Interviewer: The target is a PIN domain-containing protein from Spirochaetia: MIKAIIDTGPIVAFFDESDNYCLQCRSFLKNFKGRLFTSLAVVTEVSYLLSDNKRIQKAFIEWIDNNAISILNQDNDQFGSILFFMDKYADRPMDFADASLMTISEAYEIQNIFTLDSDFRFYKSRKGMSLKIINENMIKD

The starting nanobody, numbered sequentially along its chain, is: QLQLVESGGGLVQAGGSMRLSCAASRNIIKYIMGWHRQAPGKQRELVAKILALSTDYADSVKGRFTISRDNTKNTVYLQMNSLKVEDTAVYYCAAQRLLSTQAYWGQGTQVTVSS

Predicted complex (target, then binder):
């Protein structure tokens, strides 16, 4: 079973019919044969980005409640790693949610990512390993 | 650093239309994207902003200007219709993450509306 991390961008696009990525994200998720993982930081970010439409925000929360993705815990000892990634990539910049995904990738050994942010091509773990963007053909850069 | 490049400005007659574009160097879905303008001798003012599902406009442009974005192109647009001489200004694209004090600005594009 394939394990992949999902970023904020694809989730927002999935729920926002006006987003030009919406159809591609829905098609990708319909055909995905595996399990999706994310951090609570990403869930919080998505919930906020959808907050101006309460019906869409509720649909997103219900999607989580229906186990569409797995939320992976982050312990206090992972916050040193979050700071490391935010400092290393401050010039992009890497935000807290992006850094949280790097740390769960390291902690849970999940290297596949579904993202719309081409900067994930650039990011490396502390051991020098890159994430594999499983939707590479969707990213325009 | 997030880089922003505006284009589409120029000279247009009053009553005309113009579309500005702002190309971002990375995905912008997490950013509040906005257009600001500065006329000579005046303070820079917000014209329009967009965040995910919502837009907001200055009163002086409501019904005439439309902000939009295409995340597949990392681009934000400002469609300006029924232009007035008082719309003459340098227009700046801006980006800011929520809960951040850091804002990114383009270099600006001149819009001149002649009578």
């Amino acid at each position: 079973m394939i394990k992949a991390i999902i970023d904020t961008g694809p989730i927002v696009a999935f729920f926002d019919e006006s987003d030009n990525y919406c159809l591609q994200c829905r098609s990708f998720l319909k055909n995905f044969k595996g399990r999706l993982f994310t951090s609570l930081a990403v869930v919080t970010e998505v919930s906020y980005l959808l907050s101006d439409n309460k019906r869409i925000q509720k649909a997103f929360i219900e999607w989580i409640d229906n186990n569409a993705i797995s939320i992976l815990n982050q312990d206090n000892d992972q916050f040193g790693s979050i700071l490391f990634f935010m400092d290393k990539y401050a010039d992009r910049p890497m935000d807290f949610a992006d850094a949280s995904l790097m740390t769960i990738s390291e902690a849970y050994e999940i290297q596949n990512i579904f993202t719309l942010d081409s900067d994930f091509r650039f990011y490396k773990s502390r051991k020098g390993m890159s994430l594999k963007i499983i939707n590479e053909n969707m990213i325009k850069d | 650093q997030l880089q922003l490049v505006e284009s589409g400005g120029g000279l247009v007659q009053a009553g005309g239309s113009m579309r500005l574009s702002c190309a971002a160097s990375r995905n912008i879905i997490k950013y509040i994207m906005g257009w600001h303008r500065q006329a000579p001798g005046k303070q820079r003012e917000l014209v329009a902003k967009i965040l995910a599902l919502s837009t907001d406009y200055a009163d002086s442009v409501k019904g005439r200007f439309t902000i939009s974005r295409d995340n597949t192109k990392n681009t934000v647009y400002l469609q300006m219709n029924s232009l007035k001489v008082e719309d003459t200004a340098v227009y700046y694209c801006a980006a800011q993450r929520l809960l951040s004090t850091q804002a990114y600005w383009g270099q600006g594009t001149q819009v001149t509306v002649s009578s």

Designer: All structures and binding effects here are computed predictions, not measurements.

Interviewer: Would changing the binder's leucine 98 to tyrosine and tyrosine 104 to arginine, both in CDR3, help or hurt?

Designer: Neither, really, by prediction. Leu98 rests against the target's Tyr48, and Tyr98 also reaches Thr44 and Glu45. Binder position 104 only grazes target Pro93 either way. The starting design stays.

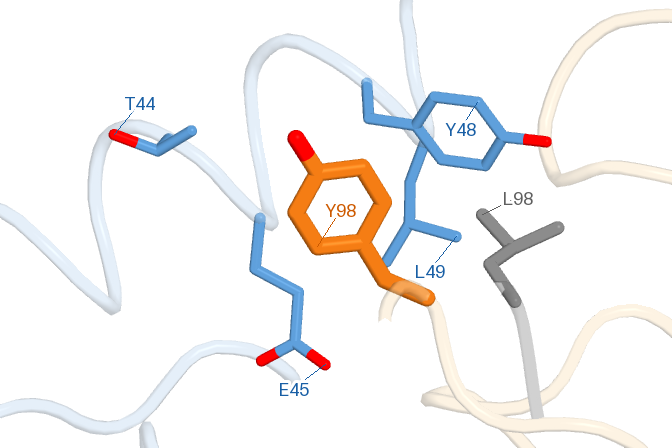
Leucine 98 to tyrosine, old side chain gray and new orange, with target Thr44, Glu45, Tyr48 and Leu49 in blue. The close-ups each come from a single predicted structure, whose polar contacts are dashed; a bond that most other predictions lack is treated as absent in the text.

Interviewer: What does serine 54 to arginine, in CDR2, do to binding?

Designer: It strengthens predicted binding, making this the best design so far. Serine touches and hydrogen-bonds to the target's Asp52; arginine keeps only the contact. A positive charge near that acidic loop residue may help, though no salt bridge appears here.

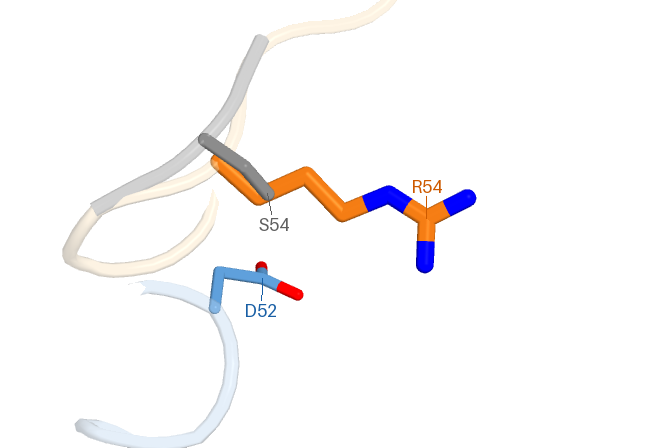
Serine 54 to arginine, with target Asp52.

Interviewer: Would leucine 53 to threonine, with leucine 98 to methionine, disrupt binding?

Designer: Yes, modelled binding is weaker. In CDR2, Thr53 keeps contact with target Asp16 but trades nonpolar packing against Leu50 for a hydrogen bond to Asp52. Met98 touches target Thr44, Glu45 and Tyr48, losing Leu49. The binder's Arg26 and Lys30 also lose salt bridges, though Lys30 gains another. Neither change can be blamed alone.

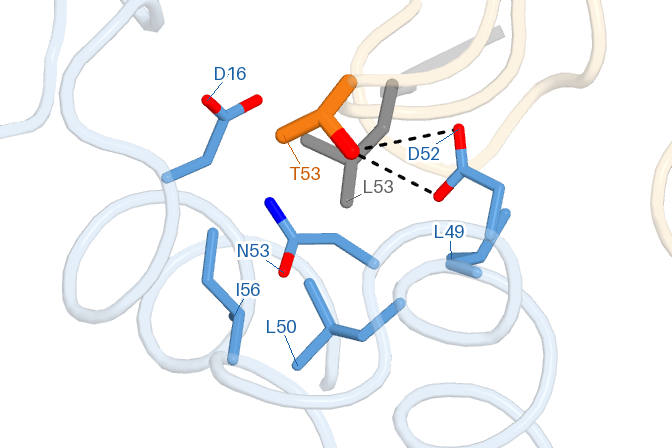
Leucine 53 to threonine, with target residues including Asp16, Leu50 and Asp52.

Interviewer: Say whether lysine 30 to tyrosine, with alanine 52 to tyrosine, hurts or helps.

Designer: It hurts badly in the prediction, and the binder can no longer be placed reliably. Lys30, in CDR1, normally pairs with the target's Glu45, Asp95 and Asp98, while Ala52 sits against target Leu49. Lost charge, added bulk or both could be responsible.

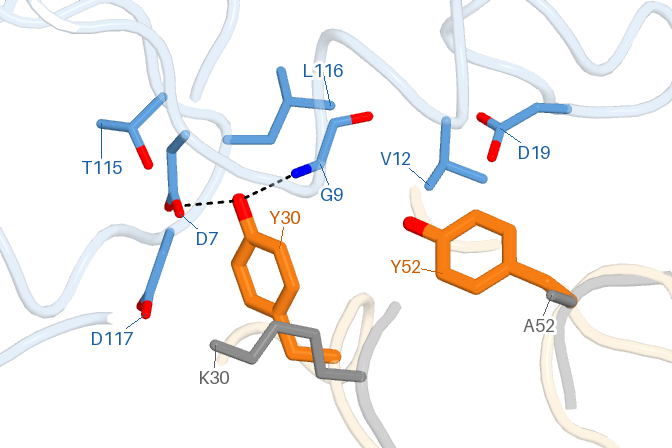
Lysine 30 and alanine 52 to tyrosine, with target residues including Asp7, Val12 and Leu116.

Interviewer: Following leucine 98 to glycine, how does the binder compare with the best design so far?

Designer: It is expected to bind far worse. Leucine covers the target's helical Tyr48 and Leu49, whereas glycine hardly reaches Tyr48. Binder Arg26 and Lys30 lose salt bridges too. Removing the side chain probably leaves a gap and loosens the loop.

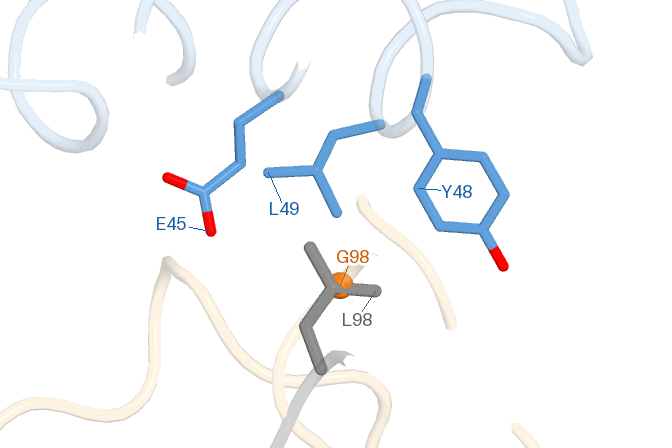
Leucine 98 to glycine, with target Glu45, Tyr48 and Leu49.

Interviewer: Is arginine 26 to tyrosine, in CDR1, something I'd regret ordering?

Designer: Probably; predicted binding gets worse. Arginine forms salt bridges with the target's Asp117 and Asp119 and a hydrogen bond to its Arg92 backbone. Tyrosine hydrogen-bonds to both aspartates, but a neutral side chain seems a poorer match for this acidic pair.

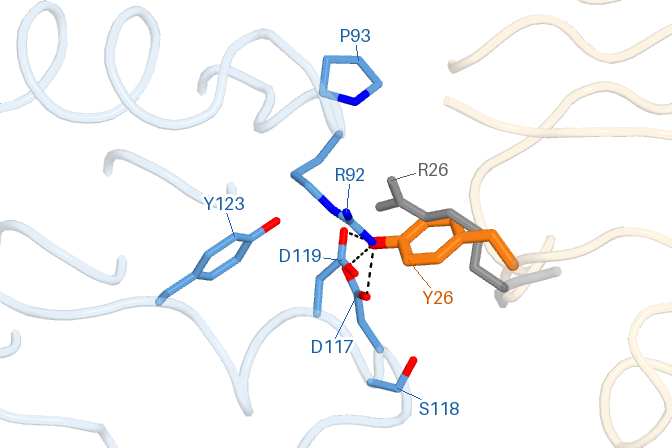
Arginine 26 to tyrosine, with target residues including Arg92, Asp117 and Asp119.

Interviewer: Would glutamine 96 to arginine, with leucine 99 to proline, help or hurt?

Designer: Hurt, by prediction. Neither CDR3 position holds a consistent target contact, before or after, so the effect looks indirect. Proline restricts the backbone and might reshape the loop, which would fit binder Leu98 losing target Tyr48, but the two changes aren't separated.

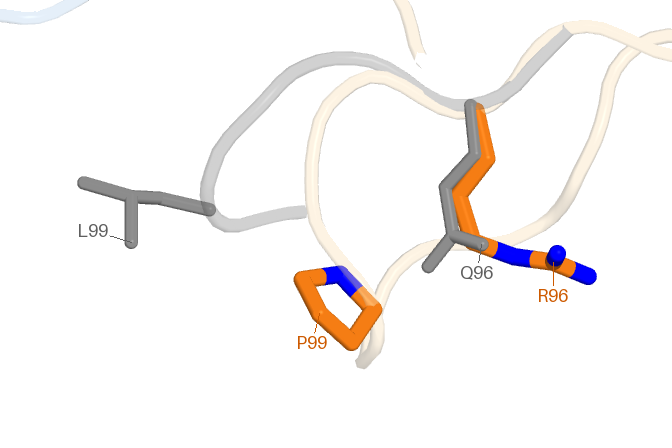
Glutamine 96 to arginine and leucine 99 to proline, with the old binder laid onto the new pose.

Interviewer: What do asparagine 27 to aspartate and leucine 98 to tyrosine do together?

Designer: They greatly weaken computed binding. Asn27, in CDR1, hydrogen-bonds to the target's Leu116 backbone. Aspartate bonds to target Ser118 instead and puts a negative charge beside Asp117. Tyr98 trades target Leu49 for Thr44 and Glu45, and binder Lys30 switches some salt-bridge partners. Repulsion is a plausible cause, though this round doesn't isolate it.

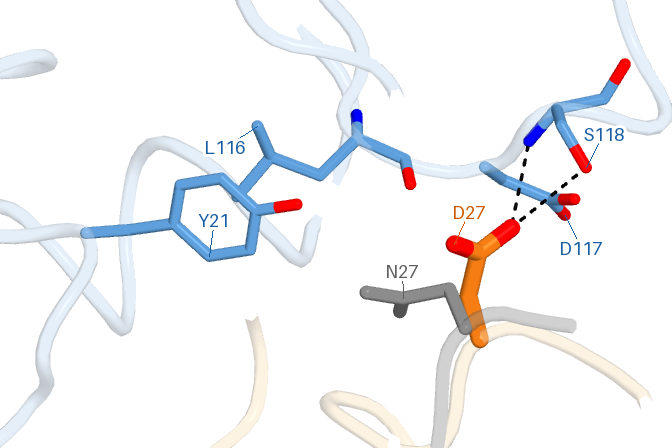
Asparagine 27 to aspartate, with target Tyr21, Leu116, Asp117 and Ser118.

Interviewer: Would arginine 54 to threonine disrupt binding?

Designer: Yes, it is predicted to weaken, so arginine stays. Threonine keeps the contact with target Asp52 and adds a hydrogen bond, much like serine. In this design, that bond apparently doesn't make up for losing arginine.

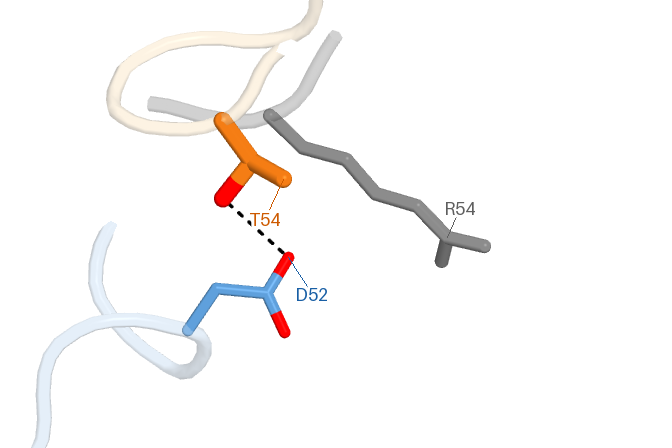
Arginine 54 to threonine, with target Asp52.

Interviewer: Say whether leucine 51 to tyrosine, in CDR2, hurts or helps.

Designer: It hurts predicted binding severely, leaving no dependable bound arrangement. Leucine lies against the target's Leu49. A larger, rigid ring may not fit there, but there are no trustworthy new contacts to confirm that.

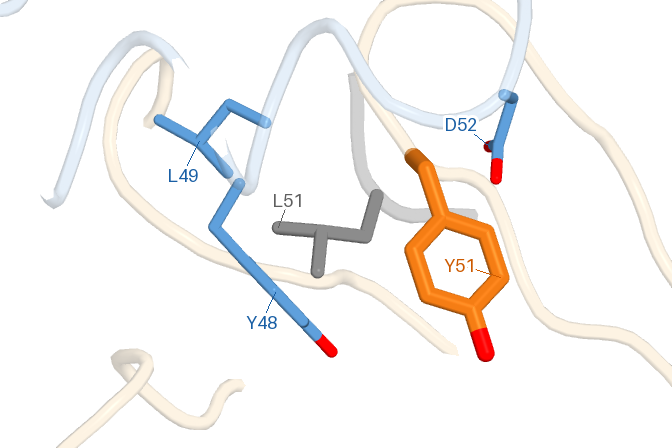
Leucine 51 to tyrosine, with target Tyr48, Leu49 and Asp52.

Interviewer: Following arginine 97 to leucine and alanine 103 to serine, both in CDR3, how does the binder compare?

Designer: It is predicted to bind better and becomes the best design so far. Arg97 forms salt bridges with target Asp95 and Asp98 and bonds to the Pro93 backbone; leucine only brushes Pro93 and Asp95. Binder position 103 has no lasting contact either way. Meanwhile, binder Arg26 picks up the Pro93 backbone bond and no longer crowds the target's positive Arg92. That may outweigh the lost bridges, but neither change earns the credit alone.

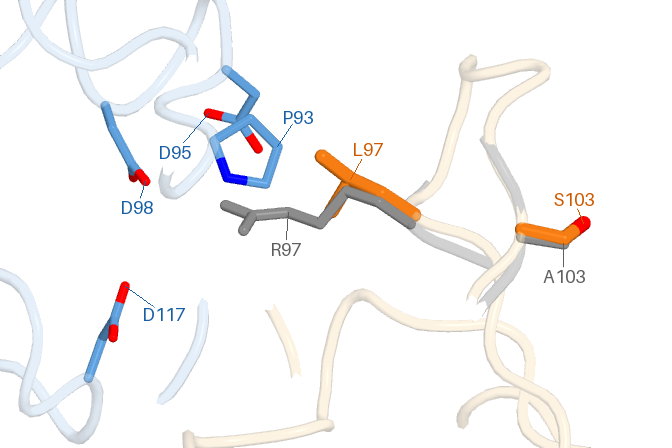
Arginine 97 to leucine and alanine 103 to serine, with target Pro93, Asp95, Asp98 and Asp117.

Interviewer: Would I regret ordering that design with arginine 54 back to serine?

Designer: Not really; expected binding is about the same. Serine keeps touching target Asp52 and restores the hydrogen bond. Arginine stays, though its earlier advantage doesn't show here, and the contacts don't explain why.

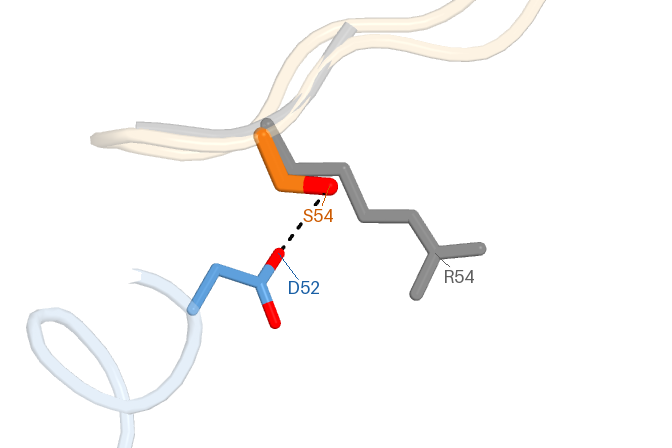
Arginine 54 to serine, with target Asp52.

Interviewer: Would leucine 98 to tyrosine on its own help or hurt?

Designer: Neither, really, as modelled. Tyrosine keeps the target's Tyr48 and loses Leu49, while touching and hydrogen-bonding to Glu45. The trade seems even, and leucine stays for this round.

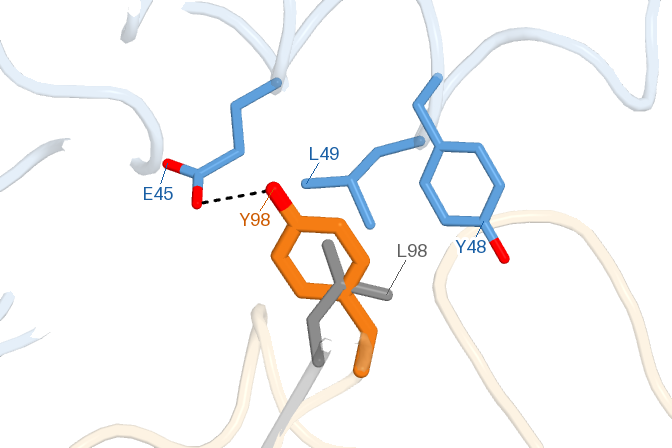
Leucine 98 to tyrosine, with target Glu45, Tyr48 and Leu49.

Interviewer: What does leucine 98 to methionine do alone?

Designer: It strengthens predicted binding, giving a new best design so far. Methionine keeps both Tyr48 and Leu49 on the target and adds Glu45. Its flexible, unbranched chain probably follows the helix surface better. When paired earlier with Thr53, in a different background, it lacked that Leu49 contact.

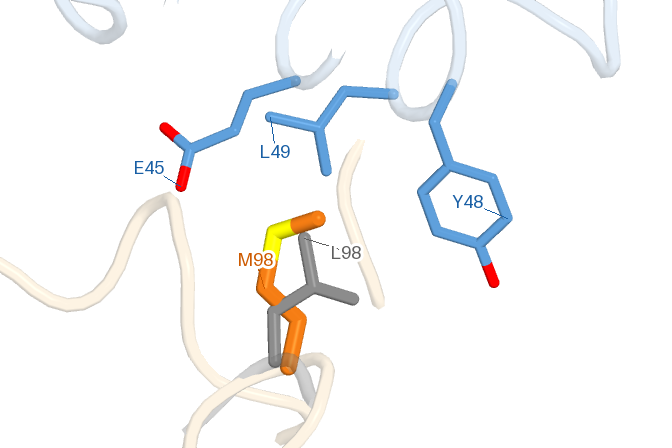
Leucine 98 to methionine, with target Glu45, Tyr48 and Leu49.

Interviewer: Would methionine 98 to glycine disrupt binding?

Designer: Yes, computed binding falls sharply. Packing against target Glu45, Tyr48 and Leu49 gives way to a backbone hydrogen bond to Tyr48. The binder's framework Arg69 and Asn71 also lose target Asp16 and Tyr21, respectively. Again, this position seems to need a substantial side chain.

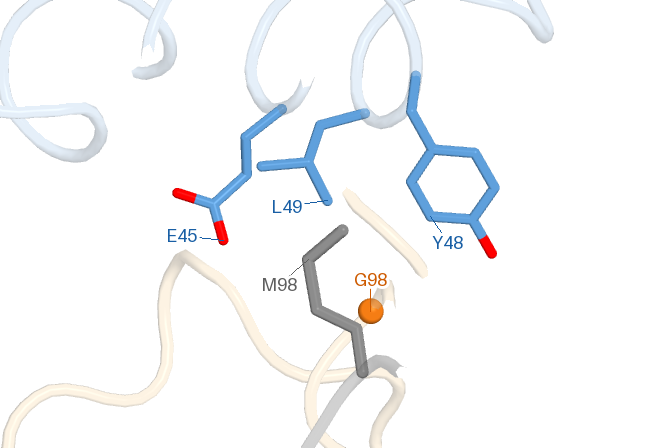
Methionine 98 to glycine, with target Glu45, Tyr48 and Leu49.

Interviewer: Say whether arginine 54 to threonine hurts or helps in the Met98 design.

Designer: Neither; predicted binding is comparable, so arginine stays. Its salt bridge to target Asp52 becomes a hydrogen bond, with packing retained. Since this change hurt earlier, its effect appears to depend on the rest of the binder.

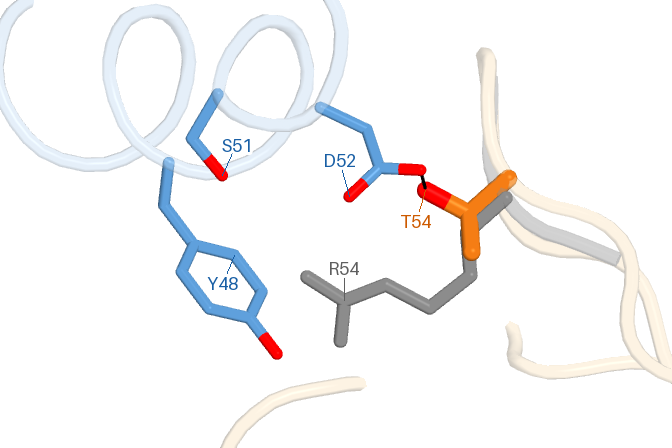
Arginine 54 to threonine, with target Tyr48, Ser51 and Asp52.

Interviewer: Which design comes out best overall?

Designer: The one combining serine 54 to arginine, arginine 97 to leucine, leucine 98 to methionine and alanine 103 to serine. It is predicted to bind far better than the start, with a confidently modelled interface: QLQLVESGGGLVQAGGSMRLSCAASRNIIKYIMGWHRQAPGKQRELVAKILALRTDYADSVKGRFTISRDNTKNTVYLQMNSLKVEDTAVYYCAAQLMLSTQSYWGQGTQVTVSS

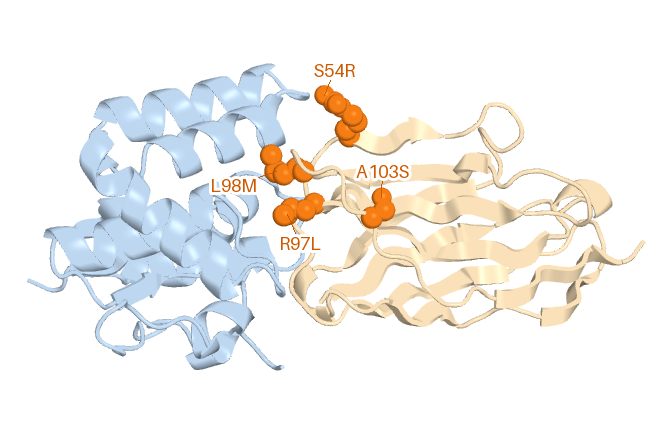
The final complex, target pale blue and binder pale orange, with side chains that differ from the start as orange spheres.

Interviewer: So what does this target want from a binder?

Designer: The predictions favor positive CDR1 side chains facing its acidic patches: binder Arg26 against target Asp117 and Asp119, and probably binder Lys30 against Glu45, Asp95 and Asp98. Not every salt bridge is needed, since the binder's Leu97 with Ser103 outperforms Arg97 with Ala103.

They also favor fitted, nonpolar packing around the target's Tyr48 and Leu49. That means leucine at binder position 51 and methionine at 98, where leucine and tyrosine also serve. Binder position 54 is more forgiving: arginine leads in one background and ties with serine or threonine in others.

In the binder, they argue against glycine at 98 and tyrosine at 26 or 51. On evidence from paired changes only, they also discourage tyrosines at 30 and 52, threonine at 53, arginine at 96 with proline at 99, and a negative charge at 27 beside the target's Asp117.